Side-chain replacements in a nanobody directed at a Kingella denitrificans protein

The target was the DUF4878 domain-containing protein of Kingella denitrificans.

Target sequence: MGNIKSLLFVLAVGYGLYVFGAKGNFTLIPPSEKAVMQAVAADKMQRFRDYDVTLQKKCTRVGGGMVQDGVYSCDIEVVNKHNAAQLRTEHIILVKQKNRWVLR

Starting nanobody, numbered sequentially along the chain: QVQLVESGGGLVQAGGSLRLSCAASGFTDSNSITAWFRRAPGKEREFVAYISGNGKKTEYTDSVKGRFTISRDHAKNTVSLQMNSLRPEDTAVYYCAKSNSEGDGGDPYWGQGTRVTVSA

Predicted starting complex, target first:
């Protein structure tokens, strides 16, 4: 038996490598806290420049493909550096582009 | 139905200690950023301390660093402010504020306050 189990294993690994290599945007695992902070800091619009930012909880997948092109909703807590009475939770969307998490 | 209730205020002599508590009820997610503010008679409300929802980040105003400690009890959904080495200038009504997790960009929820009086 040339091993149906071995063949299935090779096919599963091959599918995983194909998905990883096709777009380079592996998104099965949600962005880490560090990845969220980096995406916020790199925000082209600098929406949170004047705020202290923390991730409230792990991001939740809300769209995209099963493995690739995942769309994640993340809840960040923001406090204005100049007026701490301006504190709130913000809902942001992260997508992976060119193997980097980006604030959309 | 959402409520924040401060407790633990009172009269204390200078050099003494008090522990304030902020209990949250009615929230769907009680683990959001929480802050303490205070208002002294005739003065504007000022920031005292905040703690992040996960408890990993804290910040304090300079005048209380080393004397006050903010902490979170996730199981009890409470945030506490331990106030040591109290001074008469710490006399104020203390308010807790908690971020609004139900809507984007909304104002925080505020408690009604607890009075702290520090006698010389």
């Amino acid at each position: 038996m040339g091993n149906i189990k071995s063949l299935l294993f090779v096919l599963a690994v091959g599918y995983g490598l194909y998905v990883f290599g096709a777009k380079g945007n592996f998104t099965l695992i949600p962005p880490s806290e560090k990845a969220v902070m980096q995406a916020v800091a790199a925000d082209k619009m600098q929406r949170f420049r004047d705020y202290d930012v923390t991730l409230q909880k792990k991001c939740t997948r809300v769209g995209g493909g099963m493995v690739q092109d995942g769309v994640y909703s993340c809840d960040i807590e923001v406090v204005n550096k100049h007026n701490a009475a301006q504190l709130r939770t913000e809902h942001i969307i992260l997508v992976k582009q060119k193997n980097r998490w980006v604030l959309r | 139905q959402v409520q924040l209730v401060e407790s633990g205020g009172g009269l204390v002599q200078a050099g003494g200690s008090l522990r304030l508590s902020c209990a949250a009820s009615g929230f769907t997610d009680s683990n959001s950023i929480t802050a303490w503010f205070r208002r002294a008679p005739g003065k504007e409300r000022e920031f005292v301390a905040y703690i992040s929802g996960n408890g990993k980040k804290t910040e304090y105003t300079d005048s209380v660093k080393g004397r006050f400690t903010i902490s979170r009890d996730h199981a009890k959904n409470t945030v506490s402010l331990q106030m040591n080495s109290l001074r008469p200038e710490d006399t104020a009504v203390y308010y807790c504020a908690k971020s609004n997790s139900e809507g984007d960009g909304g104002d925080p929820y505020w408690g009604q306050g607890t009075r702290v009086t520090v006698s010389a």

All structures and binding effects described here were predicted by computation, and none was measured.

1. The model suggested that D29L, in the binder's CDR1, left affinity lower than that of the starting design, the first baseline. D29 had only grazed target Q56 and K57, and the mutant could not be placed reliably. Leucine may have been a poor match for this polar edge of the site.

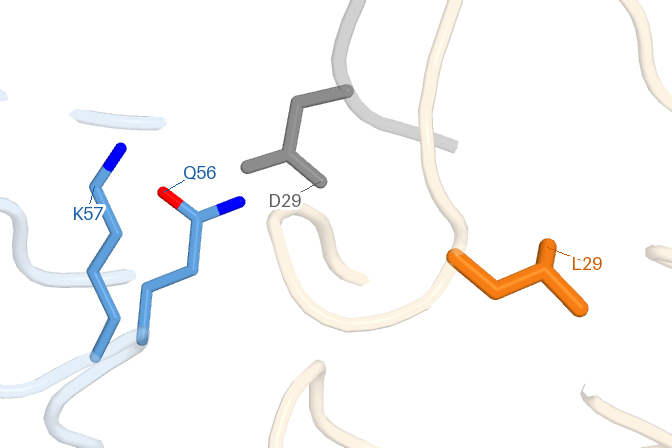
D29L overlaid on the earlier pose, with the old side chain in gray, the new one in orange, and target Q56 and K57 in blue. Dashes in these pictures mark polar contacts in a single prediction; the discussion ignores those that don't recur across predictions.

2. With G53K in CDR2, the predicted interface was worse than the baseline's. The glycine backbone had hydrogen-bonded to target E77, and no dependable binding mode emerged for the mutant. Although lysine complements glutamate in charge, there may have been little room for a side chain.

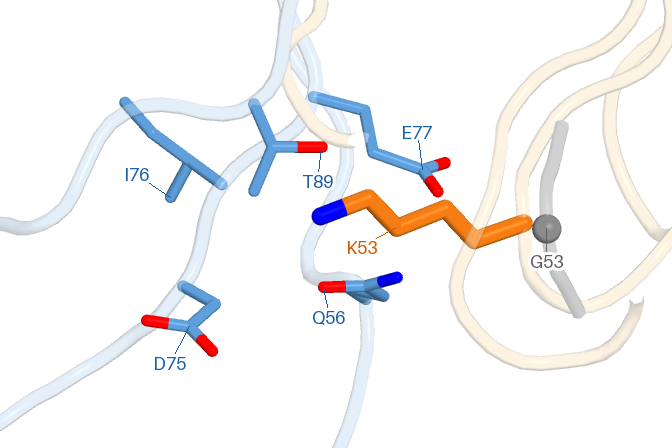
G53K overlaid on the earlier pose, near target Q56, E77 and T89.

3. The computed affinity of the CDR3 mutant D104P sank below the baseline. D104 had lain near target E90, so the replacement removed a like-charge pairing, yet the resulting complex was uncertain. Proline may have restricted the loop at a cost greater than any electrostatic relief.

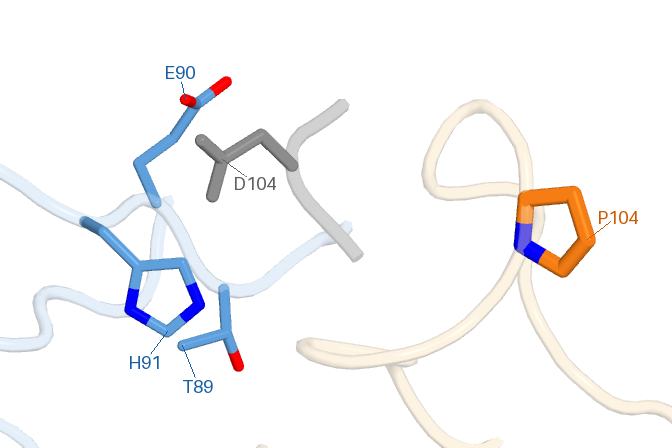
D104P overlaid on the earlier pose, beside target T89, E90 and H91.

4. The CDR3 double mutant S99F/P108N was predicted to engage the target far less strongly than the baseline did. S99 had rested against target R88 and hydrogen-bonded to T89, while binder P108 lay against target L87. The mutant had no reliable placement. Losing the hydroxyl, adding bulk or making a nonpolar contact polar could each have contributed.

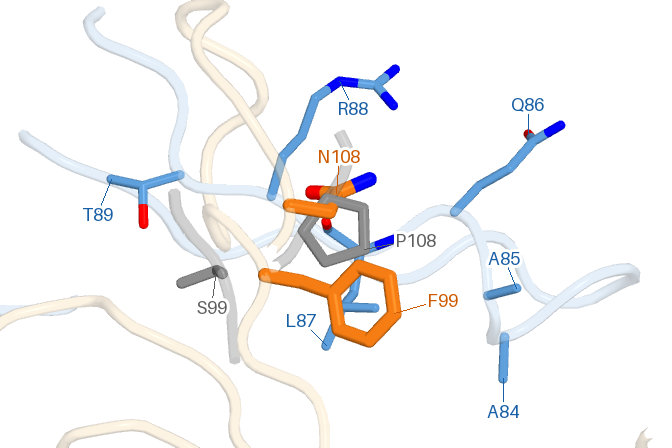
S99F and P108N overlaid on the earlier pose, near target L87, R88 and T89.

5. Binding was modelled for G53S in CDR2, which hurt it severely. No trustworthy complex remained in which to follow the backbone hydrogen bond to target E77. Since even serine was disfavored, the position seemed to need the compactness or backbone freedom of glycine.

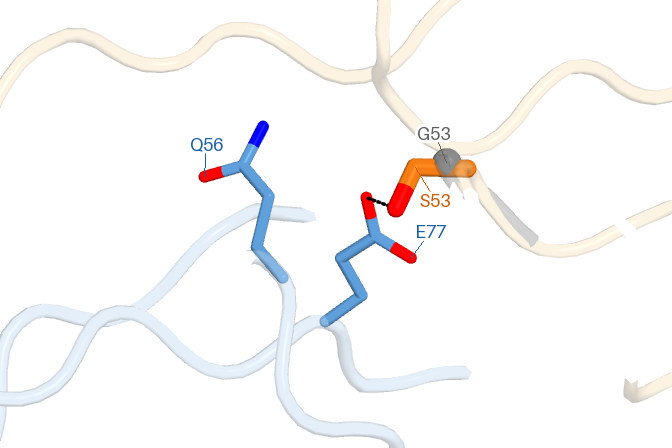
G53S with target Q56 and E77.

6. When assessed against the target, the CDR3 mutant S99P was expected to bind more strongly than the baseline. Proline gave up the hydrogen bond to target T89, kept the contact with R88 and added packing against L87. Its nonpolar ring plausibly suited the leucine and may also have steadied the base of the loop. S99P became the new baseline.

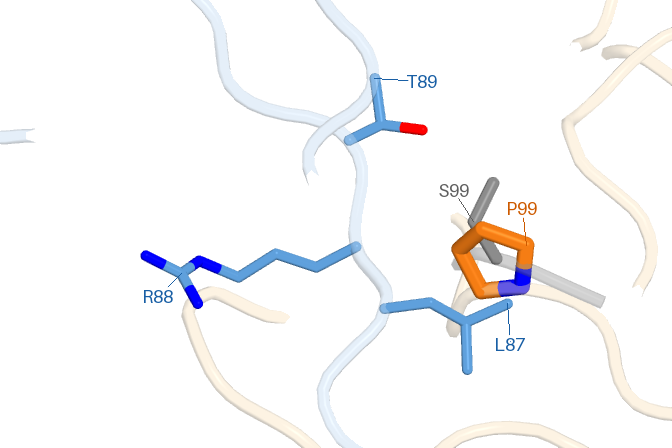
S99P with target L87, R88 and T89.

7. Modelling indicated that D29W in CDR1 with P108I in CDR3 left affinity lower than before. In the new baseline D29 hydrogen-bonded to target Q56, whereas tryptophan found no lasting partner. Isoleucine lay against target L87 much as proline had. The lost polar bond offered one explanation, although the two effects were not separated, and neither replacement was kept.

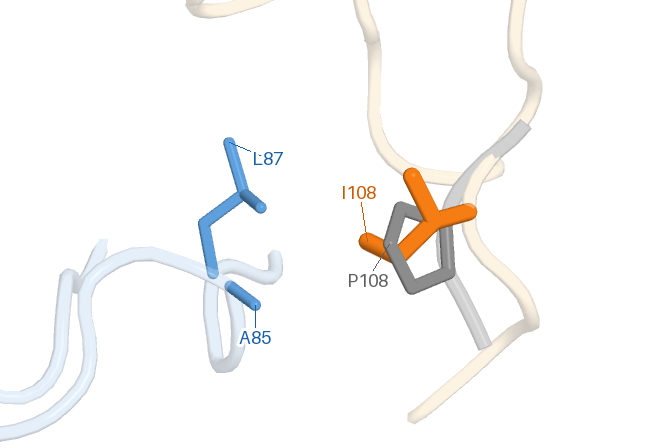
P108I with target A85 and L87.

8. For G53S, now in the S99P background, the modelled interface was worse than the baseline's. Serine retained the backbone hydrogen bond to target E77 and added another to the same residue. Its neighbor, binder N54, gained a hydrogen bond to target E33 but lost one to the backbone of target L55. The extra bonding apparently did not repay the local rearrangement, and glycine stayed.

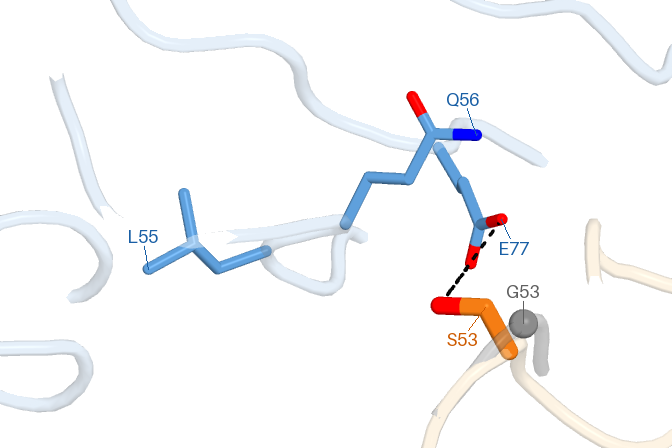
G53S with target L55, Q56 and E77.

9. The predicted affinity of the CDR1 mutant S32H fell below the baseline. Serine had brushed target Q56 and E77, and histidine extended this light contact to T89 without packing firmly. Binder N54 again gained a hydrogen bond to target E33. These contacts did not explain the decline.

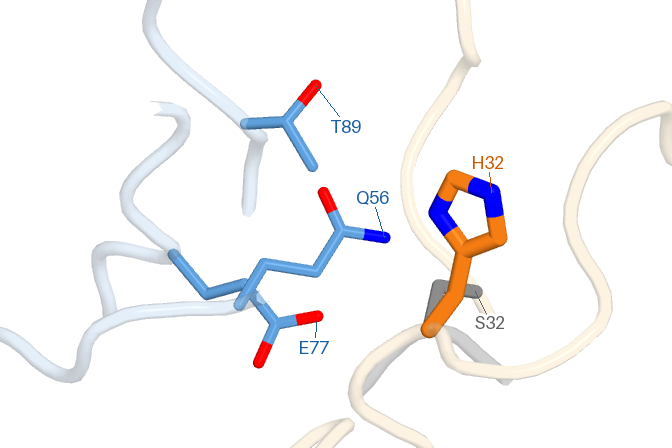
S32H with target Q56, E77 and T89.

10. The mutant combining D29S in CDR1 with G53Y in CDR2 engaged the target far less strongly than the baseline in the model. The original residues had hydrogen-bonded to target Q56 and E77, respectively, and the mutant's placement was unresolved. Poor tolerance of tyrosine would fit the earlier results at position 53, but D29S may have shared the cost.

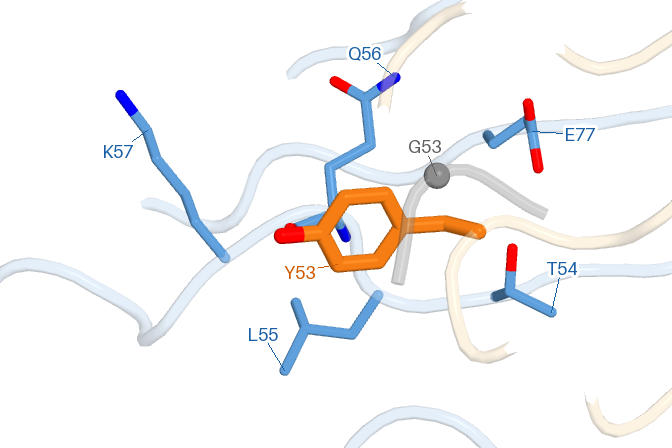
G53Y among target T54, L55, Q56, K57 and E77.

11. Binding was computed for D29N with S32D, both in CDR1, which together weakened it greatly. No credible complex was obtained. Asparagine could in principle have preserved the hydrogen bond to target Q56, while aspartate at position 32 may have been repelled by target E77, but neither replacement was tested alone.

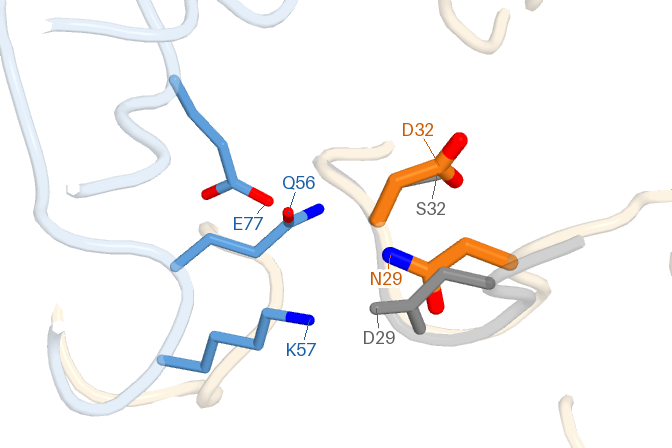
D29N and S32D with target Q56, K57 and E77.

12. The CDR3 mutant G105W was expected to bind far less strongly than the baseline. G105 had made no persistent contact with the target, and the mutant could not be positioned with confidence, so contacts gave no explanation. The loop may have depended on a small, flexible residue here.

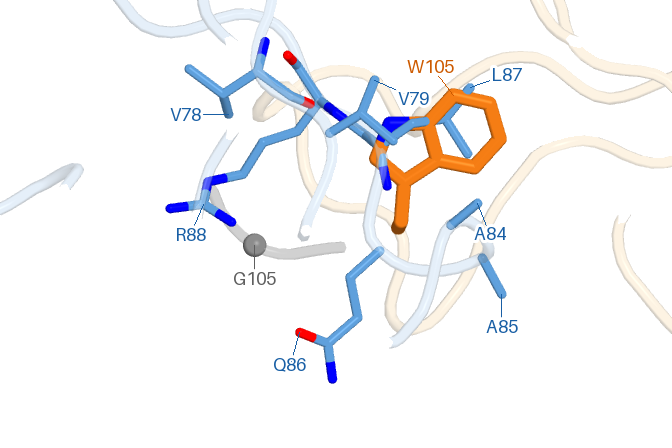
G105W overlaid on the earlier pose, near target V79, A85 and L87.

13. The model suggested that S52D, in CDR2, left affinity much lower than before. Serine had sat against target T54, and the mutant lacked a well-defined binding mode. A new carboxylate was probably unwelcome on a surface that already carried the target's own D52 and E77.

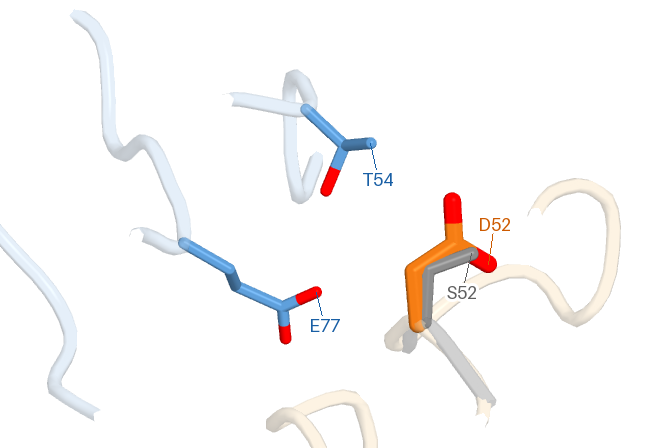
Binder S52D overlaid on the earlier pose, beside target T54 and E77.

14. With T28A in CDR1 and G103D in CDR3, the predicted interface was far worse than the baseline's. Neither original residue had held a steady target contact, and the mutant complex was uncertain, leaving the cause unexplained. Altered loop shape or repulsion from target E90 remained possibilities.

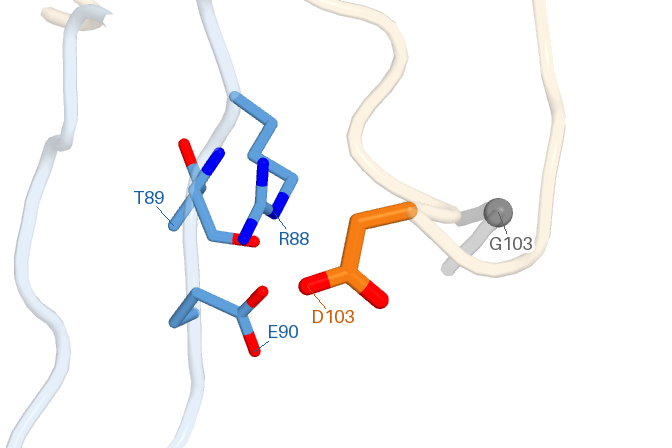
G103D overlaid on the earlier pose, beside target R88, T89 and E90.

15. The computed affinity of the CDR1 mutant I33L rose above the baseline. Leucine preserved the backbone hydrogen bond and packing with target E77 and also reached V79, suggesting that moving the side-chain branch outward improved the nonpolar fit. Binder N54 gained a hydrogen bond to target E33, and binder N100 formed one between its backbone and that of target T89. I33L joined S99P in the baseline.

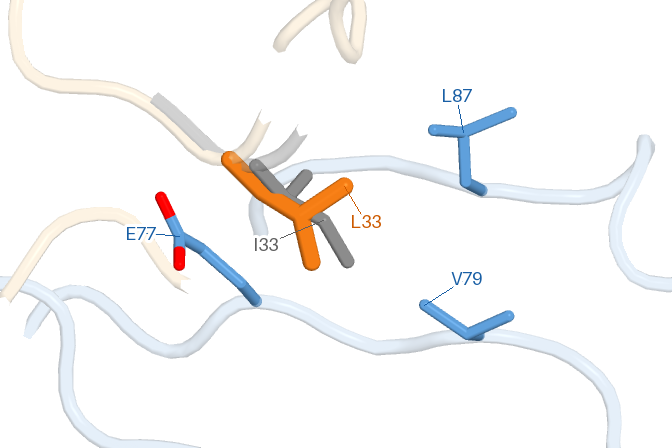
I33L with target E77, V79 and L87.

16. The mutant carrying S32Y in CDR1 and S101P in CDR3 was predicted to engage the target more strongly than the baseline did. Tyrosine packed against target Q56 and T89, where serine had only skimmed Q56 and E77. Position 101 stayed peripheral, grazing target T89 but no longer H91. Binder N31 gained a backbone hydrogen bond to target Q56, binder P99 settled against target T89, and binder N100 exchanged its backbone-to-backbone bond with T89 for another backbone hydrogen bond to that residue. Aromatic packing and a stiffer loop may both have helped, and the pair was carried forward together.

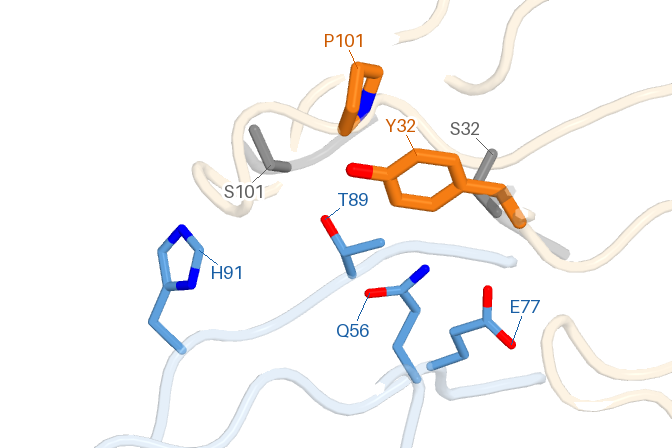
S32Y and S101P with target Q56, E77, T89 and H91.

17. Binding was modelled for G103S in CDR3, which neither helped nor hurt it appreciably. In this baseline the G103 backbone hydrogen-bonded to target T89. Serine instead leaned on target H91, while binder E102 lost its backbone hydrogen bond to that histidine. The gain and losses seemed to cancel, and glycine was retained.

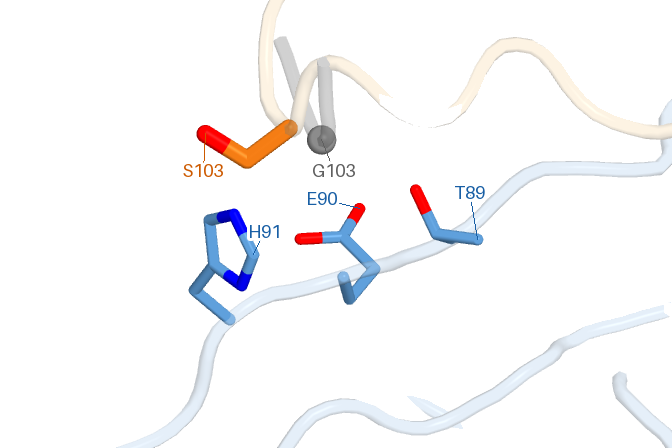
G103S with target T89, E90 and H91.

The best design was mutant 16, which carried S32Y, I33L, S99P and S101P. Its predicted binding was far better than that of the starting nanobody, with moderate confidence in the modelled interface.

Final sequence: QVQLVESGGGLVQAGGSLRLSCAASGFTDSNYLTAWFRRAPGKEREFVAYISGNGKKTEYTDSVKGRFTISRDHAKNTVSLQMNSLRPEDTAVYYCAKPNPEGDGGDPYWGQGTRVTVSA

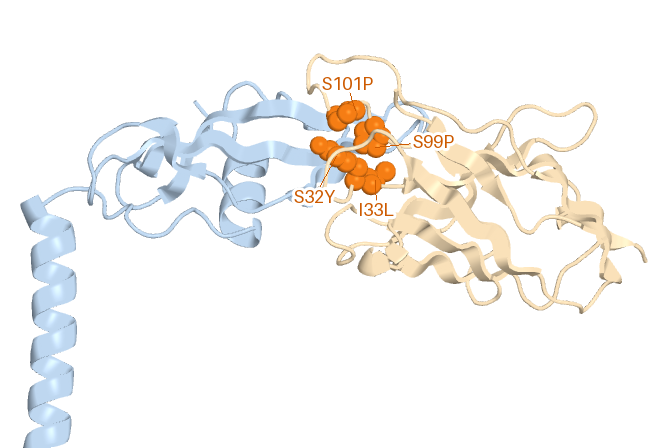
The final complex, with the target in pale blue, the binder in pale orange and the side chains that differ from the start as orange spheres.

Overall, the predictions favored close packing against the target's strands, supported by backbone hydrogen bonds. In CDR1 they preferred leucine at 33, against target E77 and V79. In CDR3 they preferred proline at 99, against target L87, R88 and T89, followed by a loop whose backbone bonded to target T89 and H91. Tyrosine at 32, spanning target Q56 and T89, was favored in combination with proline at 101.

Unchanged residues supplied the rest of the modelled interface, although many were never varied. Binder F37, F47, P108 and W110 offered nonpolar rings to the patch formed by target A84, A85 and L87. CDR2 supplied polar partners, with Y50 hydrogen-bonding to target D52, N54 to target E33 and L55, and K56 forming a salt bridge with target E33.

The predictions also favored keeping glycine at binder positions 53 and 105, a small neutral serine at 52, and aspartate at 29. They argued against histidine at 32, proline at 104 and new acidic residues facing this partly acidic surface, though only S52D tested the last point alone. Extra hydrogen bonds did not by themselves improve predicted binding, whereas every improvement came with added packing against the target.